Biochemist: The target is a putative quinone binding protein from bacteria, with this sequence: MPIVPDMVGIVSADLPRSVRFYRLVGLDFPDPEGEDYVEVKTPNGYRISLNAVELDKKLTPGWVAPRGQRLSLAFLCDSPKHVDKTYAAIVAAGFEGVKEPWDAFWGQRYALVADPDGAHVSLFAPLK

The starting binder is a nanobody, numbered sequentially along its chain rather than by an antibody scheme: EVQLVESGGGLVQAGGSLRLSCVASGISIRYALMAWYRQPPGNERDWVATIYEDVKKYADSVKGRFTVSRDNAKNTLYLQMNSLEPEDTATYYCWDHRRDIWGQGTLVTVSS

How does it sit on the target?

Structural biologist: It has no reliably predicted position. All structures and binding outcomes here are computed, not measured. Each mutant is compared with the parent, the best design so far.

Biochemist: Would Arg98Lys, in the binder's CDR3, hurt its grip?

Structural biologist: Yes, predicted binding weakens. Lysine keeps the charge with fewer hydrogen-bonding groups, but neither version docks convincingly, so contacts offer no explanation.

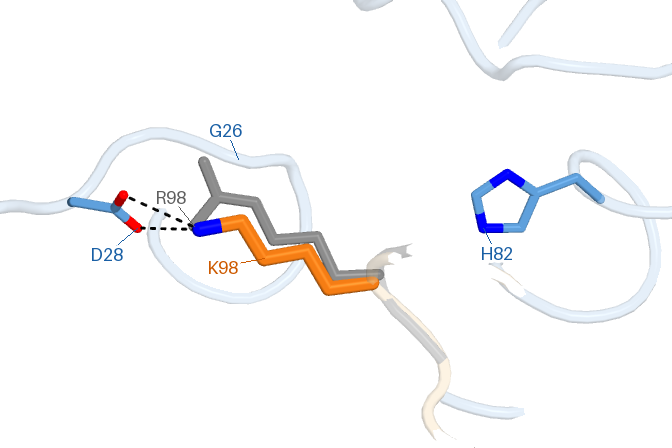
Arg98Lys near target Gly26, Asp28 and His82, with the old side chain gray, the new one orange and target residues blue. Only one of the repeated predictions is pictured each time, with dashes for its possible hydrogen bonds; some don't hold up in repeat predictions, and the text doesn't count them.

Biochemist: I only want replacements that improve binding. Does Tyr31Glu, in CDR1, qualify?

Structural biologist: It doesn't; predicted binding goes down. An aromatic ring gives way to an acid, and the binder's placement stays uncertain.

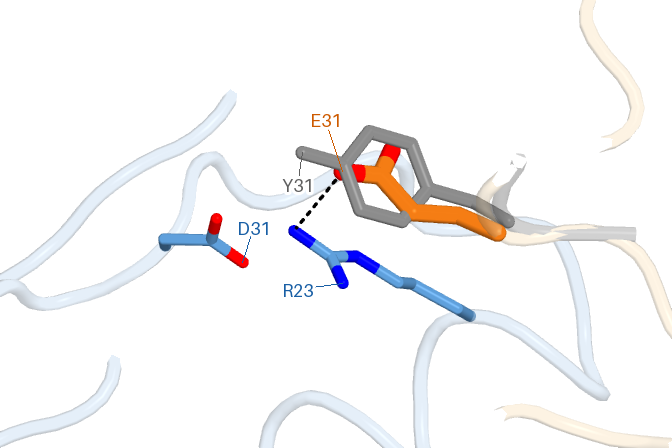
Tyr31Glu with target Arg23 and Asp31.

Biochemist: Does Tyr52Arg, in CDR2, bind less well than the parent?

Structural biologist: Yes, less well in the prediction. A flexible cation replaces the ring, again with no dependable contacts to interpret.

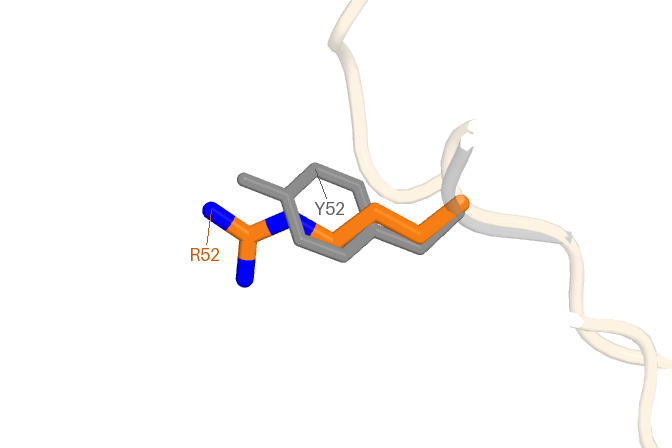
Tyr52Arg, with the old binder laid onto the new pose and no target residue close enough to draw.

Biochemist: Does Arg98His make a better or a worse binder?

Structural biologist: A worse one, as modelled. Histidine is shorter and mostly uncharged, and the complex remains too uncertain to say which difference matters.

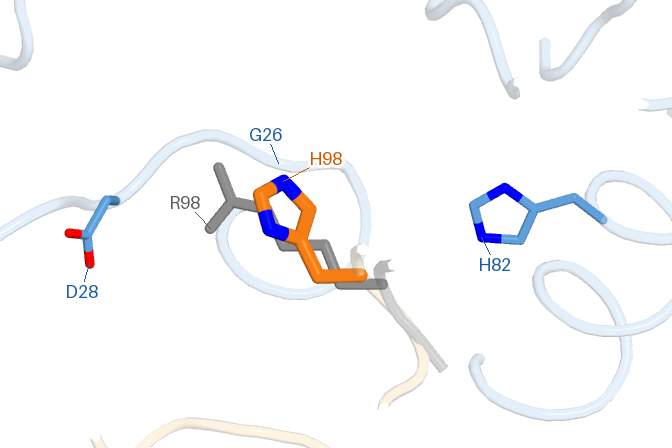
Arg98His with target Gly26, Asp28 and His82.

Biochemist: What would you expect from Tyr31Gln?

Structural biologist: Probably little change in binding. The neutral amide only grazes the target's Arg23 and Asp31. The starting design remains the parent.

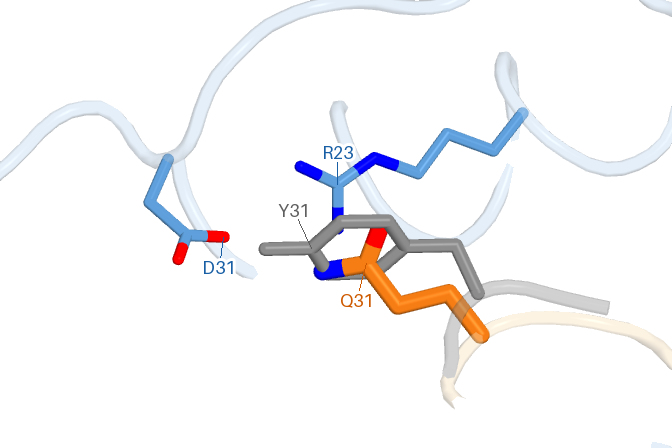
Tyr31Gln with target Arg23 and Asp31.

Biochemist: Would Thr50Gln, in CDR2, loosen the binder's hold?

Structural biologist: No, it is predicted to improve it. With threonine there is no settled arrangement, whereas Gln50 rests against the target's helical Ala89 and hydrogen bonds to its backbone. The longer side chain plausibly reaches an anchor that threonine cannot. This mutant becomes the parent.

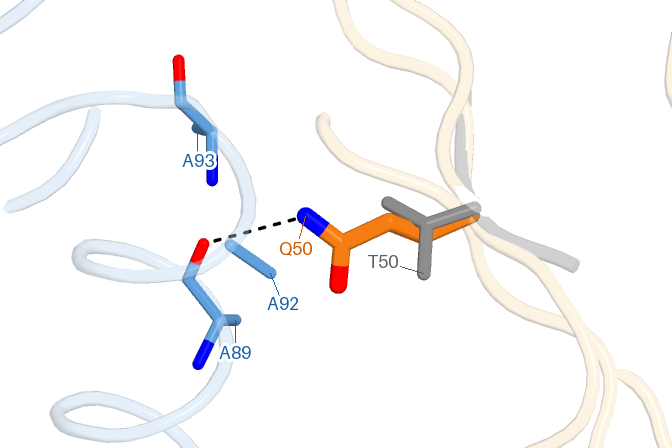
Thr50Gln with target Ala89, Ala92 and Ala93.

Biochemist: Does Tyr52Asn count as an improvement?

Structural biologist: No, predicted binding falls sharply. In this parent, Tyr52 lies against the target's Arg20 and Leu24, both helical, and hydrogen bonds to the Arg20 backbone. Asparagine is probably too small for that job, and the mutant has no trustworthy placement.

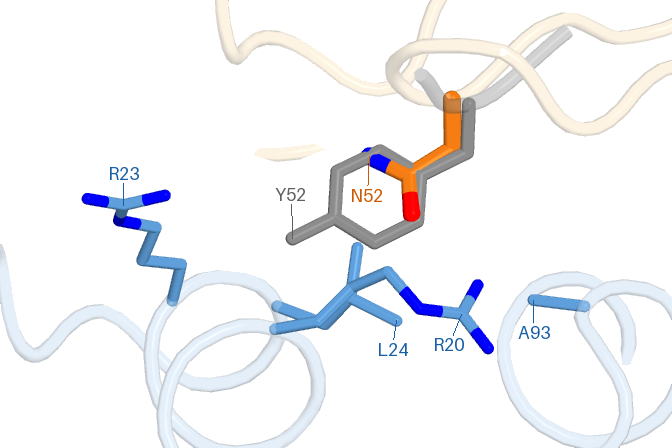
Tyr52Asn with target Arg20, Arg23, Leu24 and Ala93.

Biochemist: Does Tyr52Lys bind less well than the parent?

Structural biologist: Yes, far less well by prediction, and the docking again becomes unreliable. Lysine has length but no flat face to lay on the target's Leu24, and its charge may be unwelcome beside Arg20.

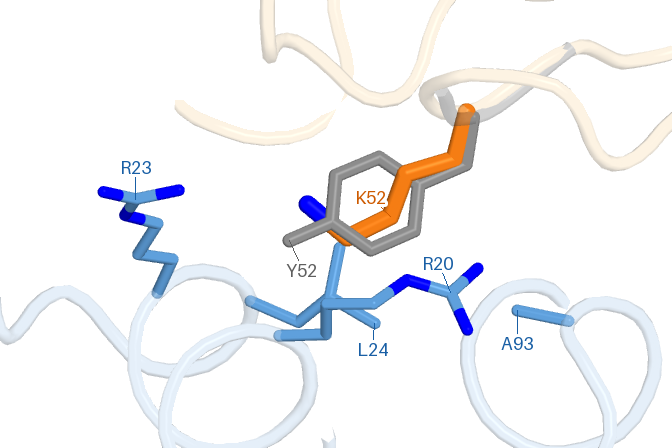
Tyr52Lys laid onto the parent's pose, with target Arg20, Arg23, Leu24 and Ala93.

Biochemist: Is Tyr52Trp better or worse?

Structural biologist: Worse in the model, though less drastically. Tryptophan still covers the target's Arg20 and Leu24 and also reaches Ala93 and Phe95, but the backbone hydrogen bond disappears. I infer that this position wants both a ring and tyrosine's hydroxyl.

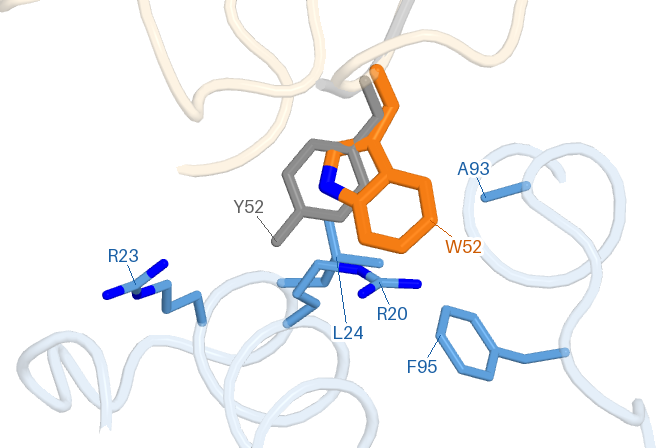
Tyr52Trp with target Arg20, Arg23, Leu24, Ala93 and Phe95.

Biochemist: What should Tyr31Met do together with Glu53Trp and Lys57Asn in CDR2?

Structural biologist: Probably next to nothing, so the parent stays. Binder position 31 trades a hydrogen bond to the target's Asp31 for packing on Arg23. Position 53 loses salt bridges to target Arg20 and Arg23, but still leans on Arg20 and now on Asp31. Position 57 goes from touching target Ala92 to hydrogen bonding with its backbone. Gains and losses may cancel.

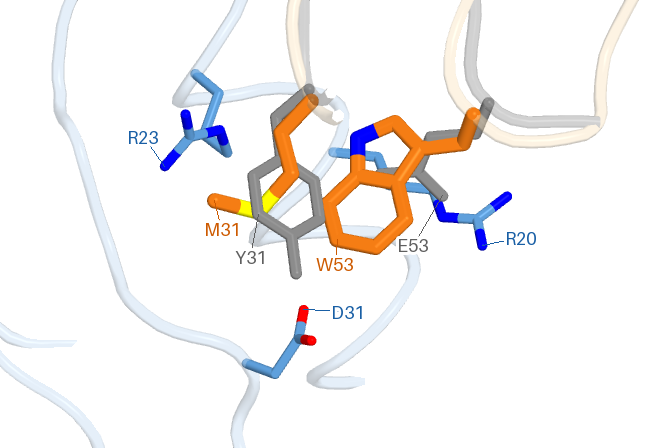
Glu53Trp and Tyr31Met with target Arg20, Arg23 and Asp31.

Biochemist: Would Glu53Ala, plus Trp95Glu and Arg98Leu in CDR3, hurt the grip?

Structural biologist: Yes, predicted binding weakens greatly, and no credible pose remains. Besides the Glu53 salt bridges, the binder gives up Trp95 lying against the target's Lys85, and Arg98 touching Gly26 and pairing with Asp28 in a target loop. This mutant cannot apportion the blame.

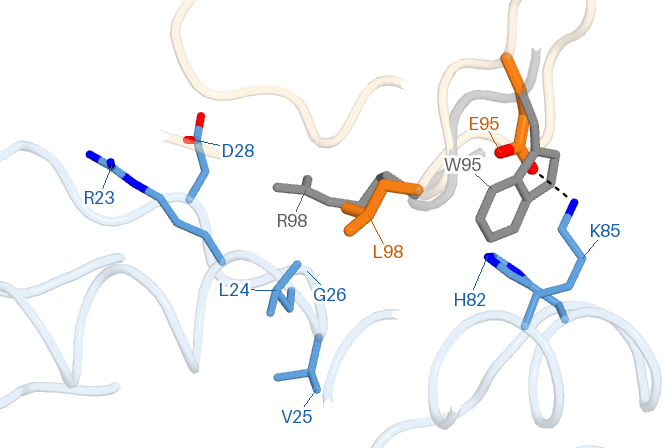
Arg98Leu and Trp95Glu with target Arg23, Leu24, Val25, Gly26, Asp28, His82 and Lys85.

Biochemist: Does Trp95Glu alone qualify as a gain?

Structural biologist: It doesn't; predicted binding drops steeply, and this replacement suffices to unsettle the complex. An acid might seem a natural partner for the target's Lys85, but a broad ring against the lysine's hydrocarbon stem apparently matters more.

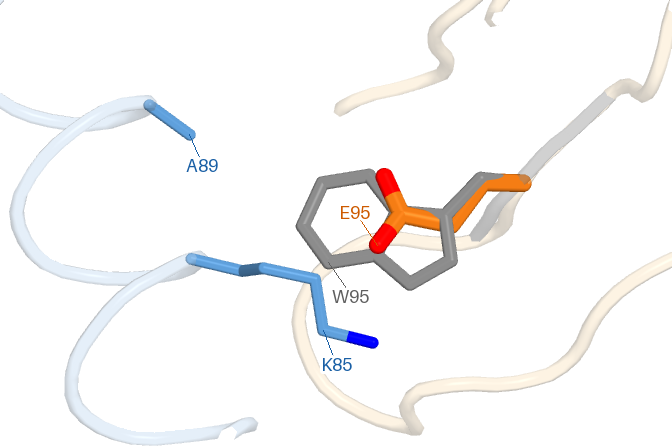
Trp95Glu laid onto the parent's pose, with target Lys85 and Ala89.

Biochemist: With Ala32Asp in CDR1, Gln50Thr and Glu53Asp, does the binder do less well?

Structural biologist: Yes, much less well as computed, with no dependable placement. Binder Ala32 has no consistent target contact to lose, and position 53 stays acidic but shortens. Undoing Gln50 removes its bond to the target's Ala89, which makes it a suspect, though the effects are not separated.

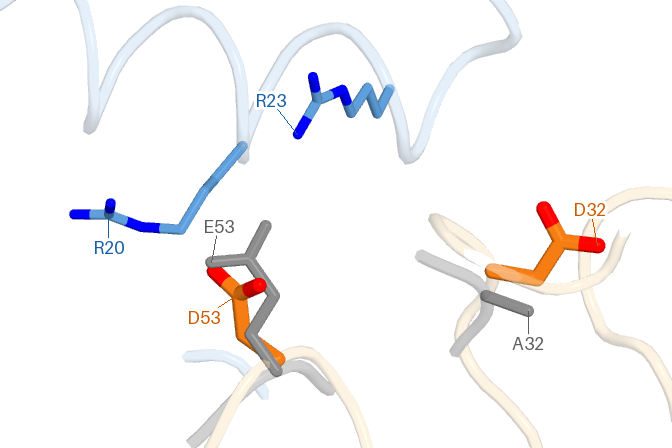
Glu53Asp and Ala32Asp with target Arg20 and Arg23.

Biochemist: Do Glu53Asp and Val55Thr in CDR2, with His97Gln in CDR3, make a better or worse binder?

Structural biologist: A better one, by prediction, and all three carry forward. Gln97 keeps histidine's hydrogen bond to the target's Leu24 backbone and its main-chain bond to His82. It stops packing on Leu24, but touches and hydrogen bonds to the helical Thr86. Asp53 retains its packing and salt bridge with target Arg20, losing the bridge to Arg23. Thr55 loses valine's faint contact with target Arg20 and Ala93. The new Thr86 bond could explain the gain, but no mutant isolates it.

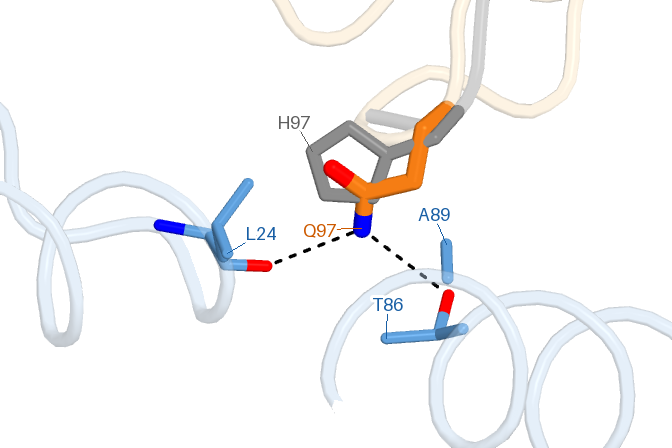
His97Gln with target Leu24, Thr86 and Ala89.

Biochemist: What do you expect from Arg98Lys on this parent?

Structural biologist: Probably no real change, so arginine stays. Lysine likewise touches the target's Gly26 and pairs with Asp28, while binder Tyr31 gains packing on target Asp31. Either cation seems to serve here, although lysine fared worse in the starting design.

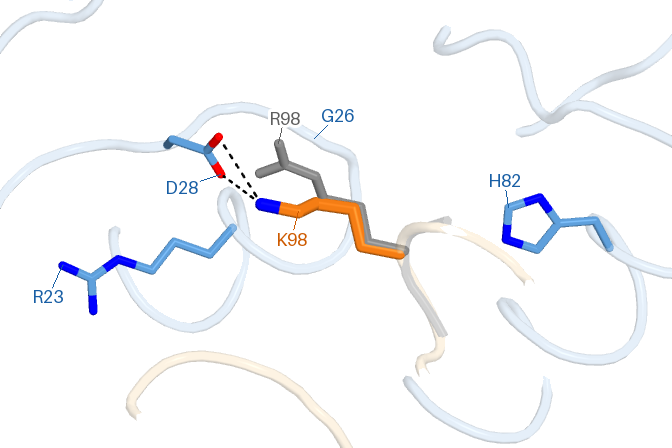
Arg98Lys with target Arg23, Gly26, Asp28 and His82.

Biochemist: Would Asp100Ser, in CDR3, hurt the grip?

Structural biologist: Yes, modelled binding weakens. Asp100 rests against the target's Asp78 and His82 and forms a salt bridge with Lys85. Serine keeps only the His82 contact, and binder Tyr31 also loses its hydrogen bond to target Asp31. The bridge seems to outweigh any repulsion from Asp78.

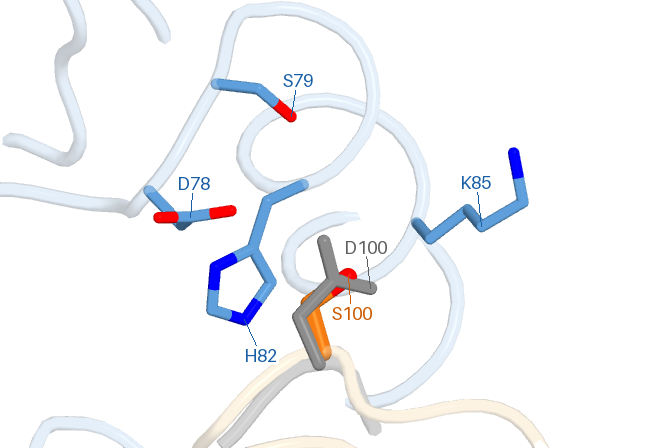
Asp100Ser with target Asp78, Ser79, His82 and Lys85.

Biochemist: Does Asp53Tyr meet my requirement of improved binding?

Structural biologist: It does; predicted binding rises. Tyrosine gives up the salt bridge to the target's Arg20 but still lies against it, and hydrogen bonds to Arg23. Binder Thr55 also settles against target Ala93. Aromatic rings pair well with arginines, which may be why the charge is dispensable. This is the new parent.

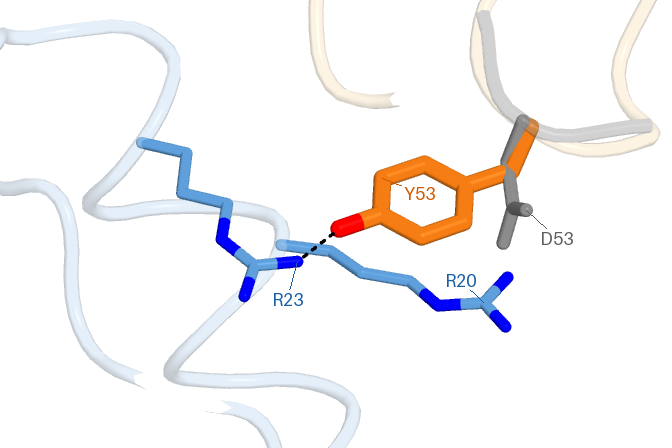
Asp53Tyr with target Arg20 and Arg23.

Biochemist: Does Asp100Gln bind less well than that parent?

Structural biologist: Yes, far less well in the prediction, and its placement becomes uncertain. Like serine, glutamine cannot form the salt bridge to the target's Lys85. The contacts don't explain why this loss is larger.

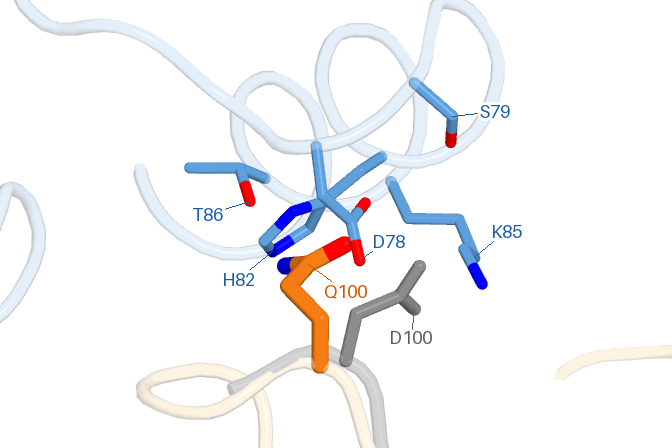
Asp100Gln laid onto the parent's pose, with target Asp78, Ser79, His82, Lys85 and Thr86.

Biochemist: Is Leu33Glu, in CDR1, better or worse?

Structural biologist: Much worse as modelled, with no convincing docking. Leu33 nestles against the target's Leu24 and Ala89, and burying a charge on that nonpolar patch is probably costly.

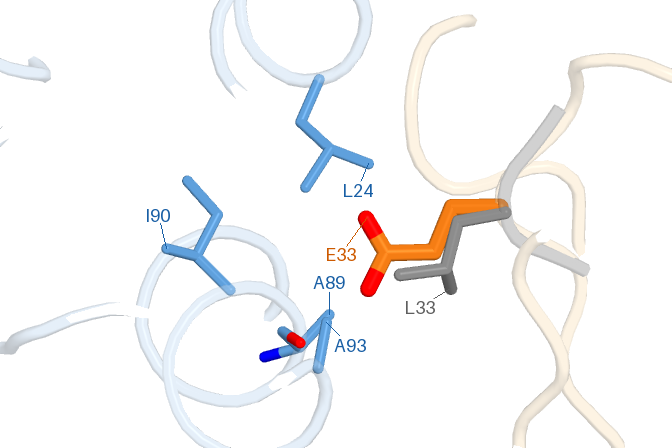
Leu33Glu laid onto the parent's pose, with target Leu24, Ala89, Ile90 and Ala93.

Biochemist: Which design is best overall?

Structural biologist: The one carrying Thr50Gln, Glu53Tyr, Val55Thr and His97Gln. It is predicted to bind far better than the start, with moderate confidence in the interface. Its sequence is: EVQLVESGGGLVQAGGSLRLSCVASGISIRYALMAWYRQPPGNERDWVAQIYYDTKKYADSVKGRFTVSRDNAKNTLYLQMNSLEPEDTATYYCWDQRRDIWGQGTLVTVSS

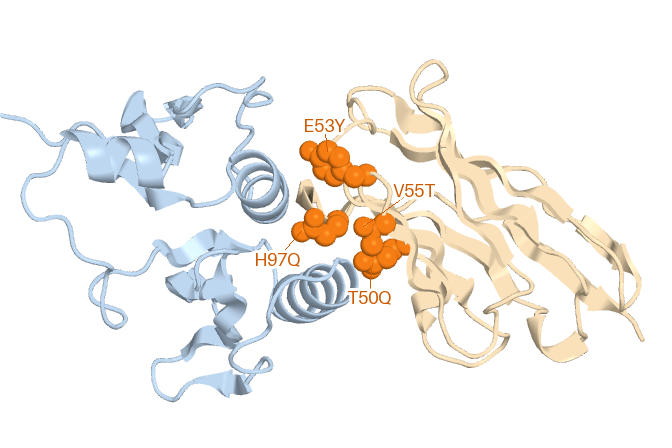
The final complex, with the target pale blue, the binder pale orange and side chains that differ from the start as orange spheres.

Biochemist: So what does this target want from a binder?

Structural biologist: The predictions favor nonpolar packing on its helices, secured by hydrogen bonds to its backbone. On the binder, that means a hydrophobic Leu33 against target Leu24 and Ala89, a Gln50 amide reaching the Ala89 backbone, and tyrosines at 52 and 53 along target Arg20, Arg23 and Leu24. Gln97 links target Leu24, His82 and Thr86, though its own contribution is uncertain.

The target's Lys85 is best met by the binder's aromatic Trp95 and acidic Asp100, with framework Trp102 alongside, and the target's Asp28 by a cation at 98. Binder positions 31 and 57 appear more forgiving. The predictions argue against acids at 33 or 95, a neutral side chain at 100, and giving up tyrosine at 52, even for a larger ring that touches more of the target.